The target was a probable glycine cleavage system H protein from an Altiarchaeota archaeon.

Target sequence: MKMELPKNLRYNEYVWVKVEGKKATLGMTDYGLQQIKEIVFIELPKVGQSVRKGEEFTVLESVKWSGRISSPISGKVIEVHEELFDDPSTINRDPYGEGWICRIELSDSNELKELMDYGKATKWVEENL

Starting minibinder: RANLTPKQRRTLELHVAAVGQRYGVTSEAKLAAIVEEILDLLGPGGTLRTQAEIRPAIEAMVERARRQ

Structure prediction before any mutation:
Amino acid sequence: MKMELPKNLRYNEYVWVKVEGKKATLGMTDYGLQQIKEIVFIELPKVGQSVRKGEEFTVLESVKWSGRISSPISGKVIEVHEELFDDPSTINRDPYGEGWICRIELSDSNELKELMDYGKATKWVEENL
Amino acid sequence: RANLTPKQRRTLELHVAAVGQRYGVTSEAKLAAIVEEILDLLGPGGTLRTQAEIRPAIEAMVERARRQ
């Protein structure tokens, strides 16, 4: 059964972004997680840290994979999901809900134009998976 | 040394095992010793939330164990 993507998010291959005014919540897409598998460790950014588009904002590890995930947007980290330190596989169980990783106060909303909306992301997933 | 909850301890054990498997260290005794060493490193009141030091420490300990 294919999981439907949330309609109110923006997407690239590995990251989803939920925009609420000047705030953006970031997490991992379910289809990106299929390539990563079960997460056993996450490194979170620090509140107050500035991140530029293309900079790594988190590190994820699974049994056979370790990788750094780049932020698709620029801004200042205002909140991190600290409970993920204790149970990082929450990301796998509920990627679009409890699996959120951090929230960023956007510095350049034009960067959102490079992310796929729901329709484009759905088509991309169908064509590449 | 750190006093982790059962869930936190299992998370650490899984992380150590994952790094061990990547470097070819699968001995249960060696992996358990690394977990105990991490608990000592974290110290009293330490948690998995002091993550910046945990990842490189696990890698270093696994590399050392591989050479034994």

Nothing here was measured in an experiment; all structures and outcomes were computational predictions.

The first mutant, E59→H, ranked higher than the starting design. In the binder's third helix, E59 had placed its negative charge near that of the target's E61. Histidine instead hydrogen-bonded to that glutamate and packed against it, although binder L14 eased away from target V40. Turning a repulsion into an attraction probably explained the gain, and this mutant became the baseline, the design on which further changes were made.

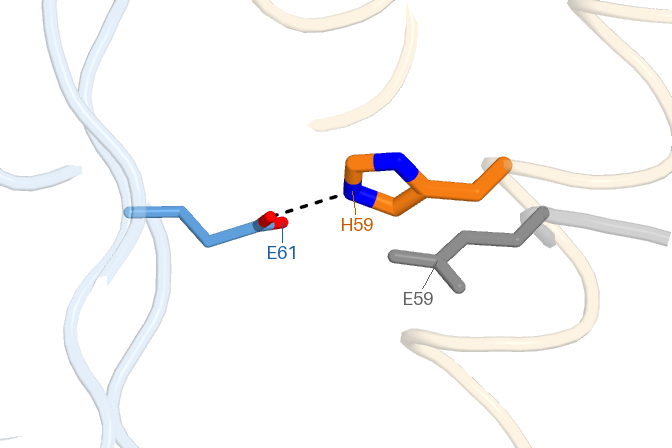
E59→H beside target E61, with the old side chain in gray, the new one in orange and the target residue in blue. In every panel, a dashed line is a polar contact in that particular model; only those that persist from model to model count as bonds in the text.

Next came N3→V + I58→V, which was superior by the score. Position 3 lay in a loop and position 58 in the third helix, and neither made lasting contact with the target before or after. The contacts offered no explanation, but both valines were carried forward.

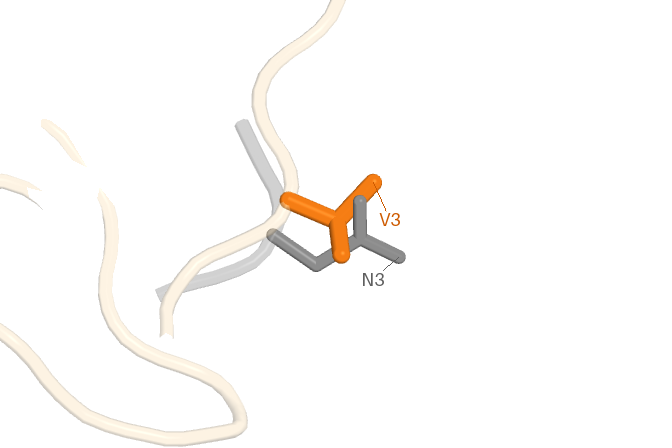
N3→V, with no target residue near enough to be drawn.

T11→W + L14→Q was predicted to be strongly deleterious. In the first helix, T11 had hydrogen-bonded to the backbone of target D86 and nestled against D86 and P88, while binder L14 only grazed target V40. The mutant could not be placed reliably on the target. Tryptophan may have been too bulky for the threonine's niche, though its effect could not be separated from the glutamine's. Neither change was kept.

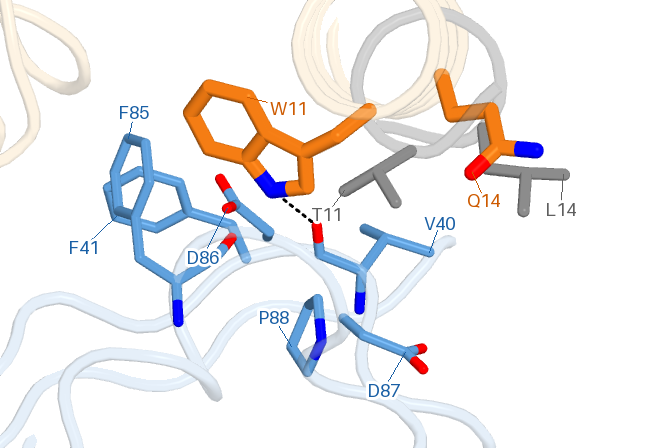
T11→W + L14→Q among target V40, F41, F85, D86, D87 and P88.

Q8→A + Y23→R + I54→Y ranked higher and became the baseline. In the first helix, alanine gave up Q8's hydrogen bond to target D86 but still rested against it, and position 23 stayed out of the interface. In the third helix, tyrosine lay against target F41, as isoleucine had. Elsewhere, binder H15 gained packing with target E61, and binder R22 bonded to the backbone of target S62, while binder L48 and R55 let go of target F85 and V59, respectively. No single change could take the credit.

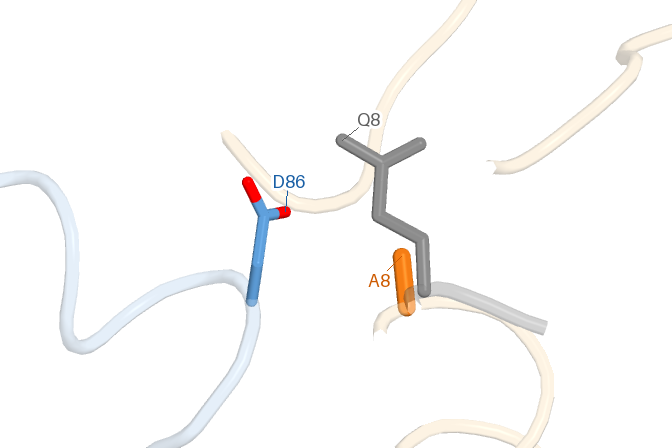
Q8→A next to target D86.

The single change A18→V ranked far lower and was dropped. This first-helix alanine had touched target V63, and the larger valine reached V40 as well. Binder R55 also regained target V59, but binder Q51 lost its hydrogen bond to the backbone of target L44 and its packing with F85. Those distant losses may have outweighed the added hydrophobic contact in this baseline.

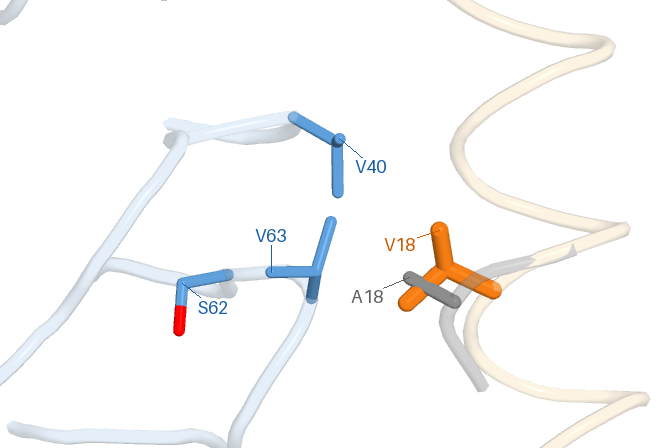
A18→V with target V40, S62 and V63.

T11→R + V19→L + Q51→L + H59→E was far inferior by the score, and the baseline stood. No dependable binding arrangement emerged. V19, in the first helix, had merely brushed target E61, but T11 and the third helix's Q51 had both hydrogen-bonded to the target's backbone, which a leucine side chain cannot do. Position 59 also got its negative charge back. Any of these could have contributed.

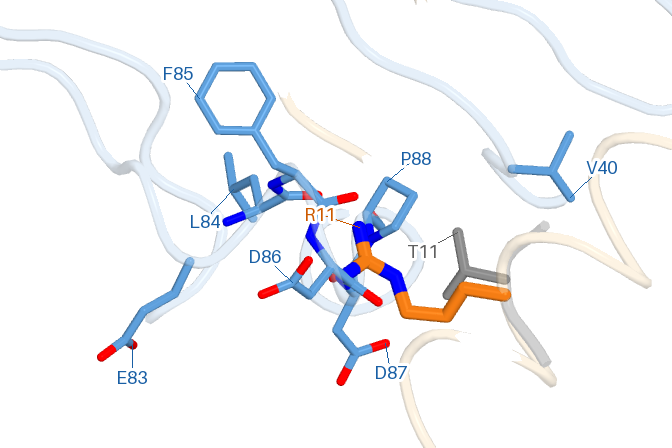
T11→R, with the mutant overlaid on the earlier design's pose, among target V40, E83, L84, F85, D86, D87 and P88.

S27→E was predicted to be strongly deleterious and was set aside. Neither side chain at this loop position held on to the target. Binder R49 lost its packing and salt bridge with target E82, but the contacts did not show why a remote change should cost so much.

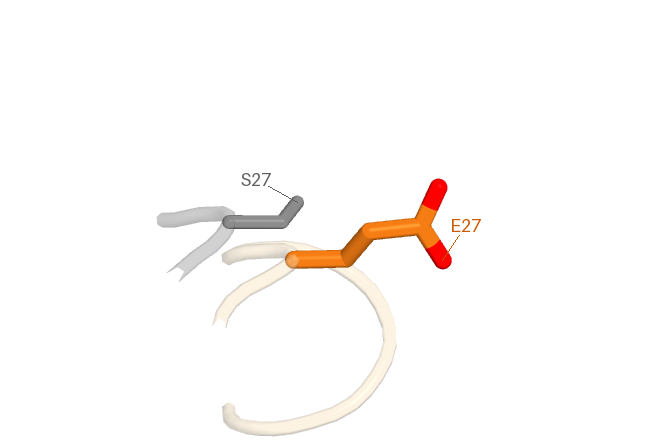
S27→E, with no target residue within drawing distance.

Then came A18→V + Q21→E + S27→E + P56→A, which was superior by the score. Valine again touched target V40 and V63, while its first-helix neighbor at position 21 lost contact with V63. Position 27 and the third helix's position 56 remained off the interface. Binder H15 lost its packing and R22 its salt bridge with target E61, and binder R49 stopped packing against target E82. However, binder Y54 now reached target F85, and this time Q51 kept its backbone bond.

So two changes that had each ranked far lower alone were accepted in new company. Perhaps replacing proline, which strains helices, or freeing the space beside target V63 let the binder settle differently. All four changes entered the baseline.

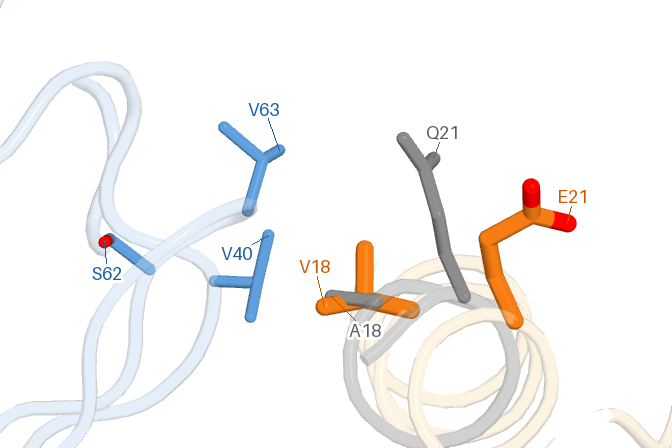
A18→V + Q21→E near target V40, S62 and V63.

K30→E + Q51→L ranked far lower and was discarded. K30, in the second helix, had made no regular contact, whereas Q51 had lain against target E43 and F85 and bonded to the backbone of L44. The mutant's position on the target became uncertain. Loss of the glutamine's amide was the likelier cause, although the charge reversal could not be excluded.

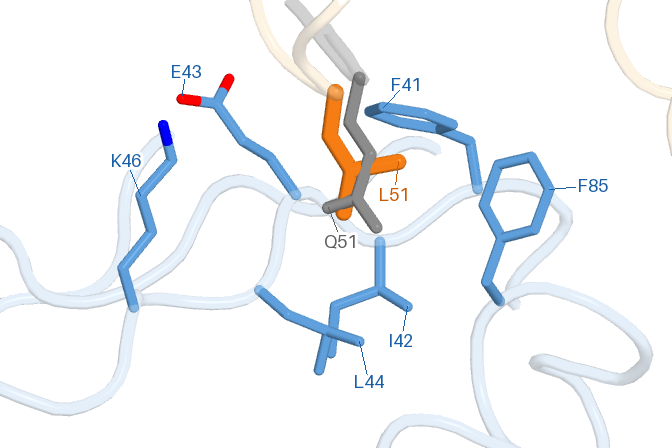
Q51→L among target F41, I42, E43, L44, K46 and F85.

A8→L + L14→Q + V19→E + R22→E, all in the first helix, was far inferior by the score. The binder sat differently, with position 8 moving from target D86 to V40, and position 14 from target V40 to V63. Binder E19 lay near the like-charged target E61, and binder E22 lacked the arginine's bond to the backbone of target S62. Adding acids opposite an acidic patch plausibly encouraged the shift. The baseline was unchanged.

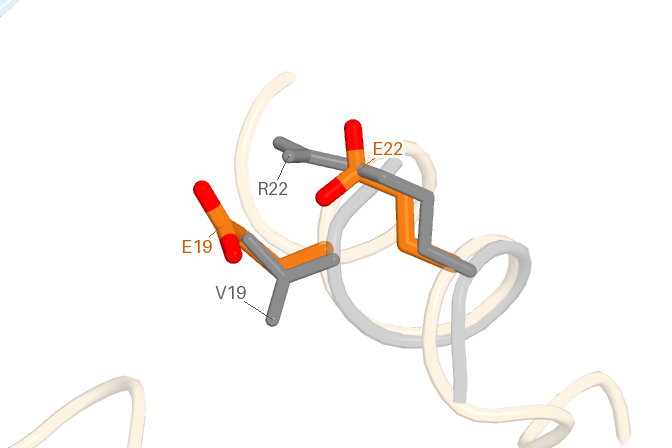
V19→E + R22→E, with the old binder overlaid on the new pose and no target residue close enough to be drawn.

L14→V was predicted to be roughly neutral. Valine leaned on target V40 just as leucine did in the baseline, suggesting that a smaller hydrophobic side chain could do the same job. With no clear gain, leucine stayed.

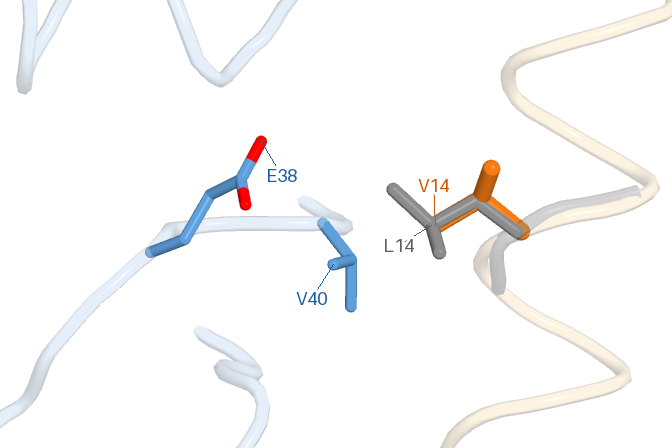
L14→V beside target E38 and V40.

V3→E + H15→F + Q51→N ranked far lower and was not kept. Position 3 still had no stable partner. In the first helix, phenylalanine kept the histidine's contact with target F41 and traded its hydrogen bond to E61 for packing with V40 and E61. Asparagine preserved the glutamine's contacts, including the backbone bond, and added target F41. Binder R22 regained its salt bridge to target E61, while binder H59 stopped packing there. Little in these contacts accounted for so large a drop.

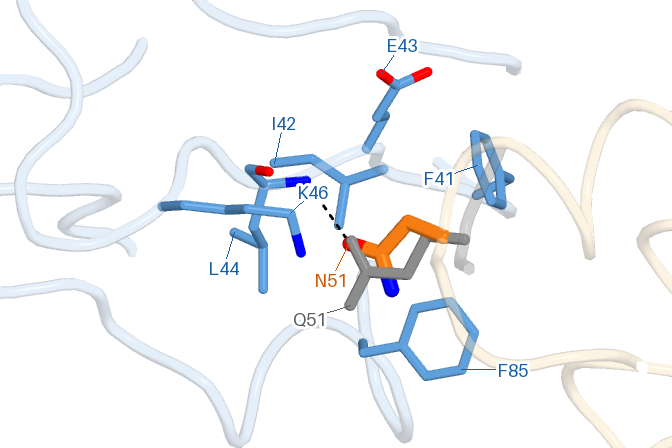
Q51→N surrounded by target F41, I42, E43, L44, K46 and F85.

A52→H + H59→N, both in the third helix, was inferior by the score, so the baseline held. Position 52 only skimmed target E43 either way. Asparagine scarcely reached target E61, which H59 had both bonded to and packed against. Binder H15 exchanged its own bond to that glutamate for packing, and binder R55 came near the like-charged target R68. The looser hold on target E61 probably mattered, even though binder R22 formed a salt bridge to it.

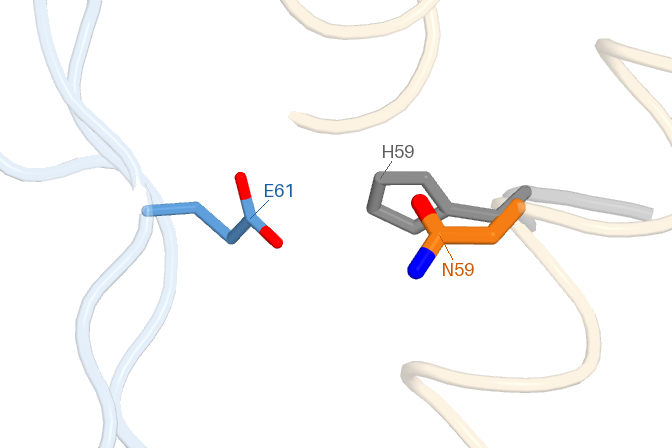
H59→N next to target E61.

H15→F + R55→Q was predicted to be beneficial, and both changes joined the baseline. Phenylalanine again gave up the histidine's hydrogen bond and spread across target V40, F41 and E61. In the third helix, glutamine kept the arginine's packing with target F41 and replaced its salt bridge to E61 with a hydrogen bond, while losing the packing with V59 and E61 and the bond to S66. Binder R22 took up a salt bridge with target E61.

Better cover of the hydrophobic patch may have helped, as may removing a positive charge from the vicinity of target R68. But F15 had also appeared in a mutant that ranked far lower, and neither change was tested alone.

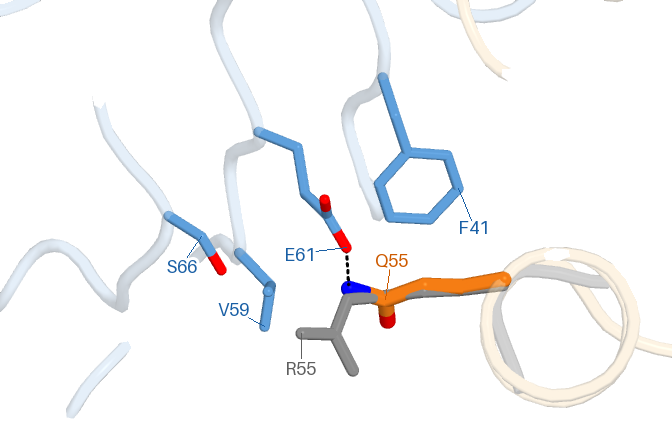
R55→Q with target F41, V59, E61 and S66.

K7→A + R22→W + Q51→Y + Y54→I was far inferior by the score and was rejected. No trustworthy placement was found. The changes removed the first-helix charges that had paired with target D87 and E61, the amide that had bonded to the backbone of target L44, and the ring that had rested on target F41 and F85. The blame could not be divided among them.

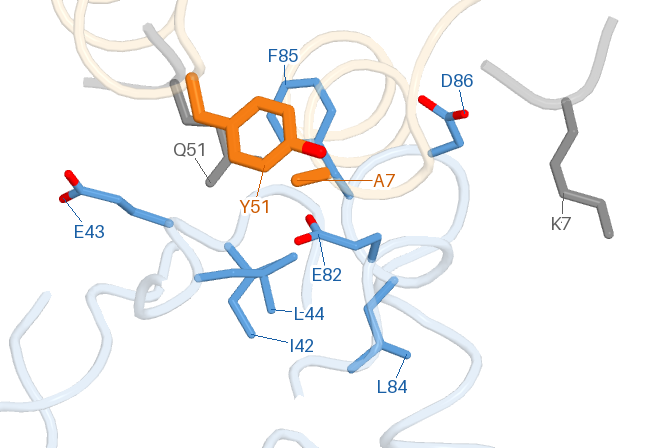
K7→A + Q51→Y, with the mutant overlaid on the earlier design's pose, near target I42, E43, L44, E82, L84, F85 and D86.

K7→W + F15→V + Q51→L + H59→N was predicted to be strongly deleterious and was likewise dropped. Here too, the binder had no convincing seat on the target. Tryptophan could not replace the lysine's salt bridge to target D87, valine offered less surface to target V40 and F41, leucine could not bond to target L44, and asparagine had earlier made little contact with target E61. The losses may well have compounded.

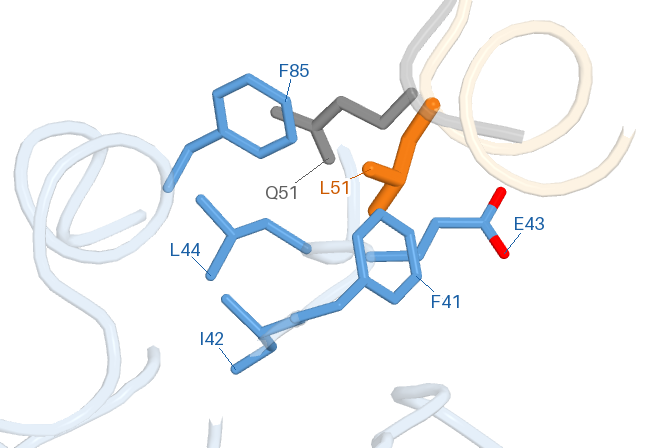
Q51→L, with the mutant overlaid on the earlier design's pose, among target F41, I42, E43, L44 and F85.

The best design overall was therefore the one completed by H15→F + R55→Q. It ranked far higher than the start, and its interface was predicted with confidence. Altogether it carried N3→V + Q8→A + H15→F + A18→V + Q21→E + Y23→R + S27→E + I54→Y + R55→Q + P56→A + I58→V + E59→H.

Final sequence: RAVLTPKARRTLELFVAVVGERRGVTEEAKLAAIVEEILDLLGPGGTLRTQAEYQAAVHAMVERARRQ

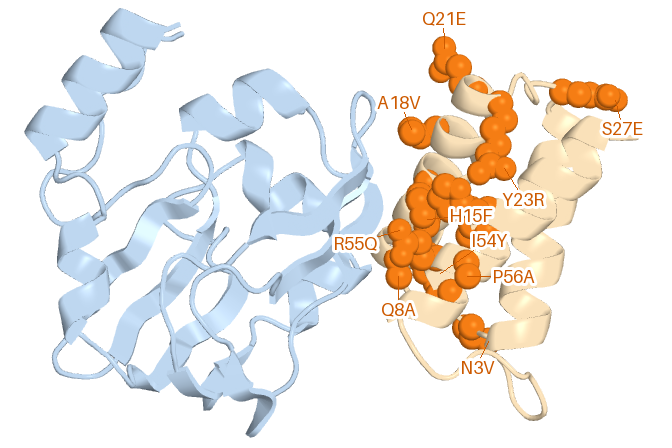
The whole final complex, with the target in pale blue, the binder in pale orange and the side chains that differ from the start as orange spheres.

So what did this target want from a binder? The predictions favored two helices covering its hydrophobic residues V40, F41, V63 and F85. On the binder, that meant leucine or valine at 14, aromatic rings at 15 and 54, and a small hydrophobic residue at 18, where valine's value depended on the accompanying changes.

Around that patch, they favored partners for the target's acids. Binder K7 paired with target D87, and binder R22, Q55 and H59 gathered around target E61, with histidine at 59 the only gain traced to a single change. They also favored keeping binder T11 and Q51, polar side chains that bonded to the target's backbone at D86 and L44. Every mutant that altered either ranked far lower, although each carried other changes too.

What the predictions argued against was acidic side chains facing target E61, bulky residues at binder position 11, and replacing the glutamine at 51, particularly with leucine or tyrosine.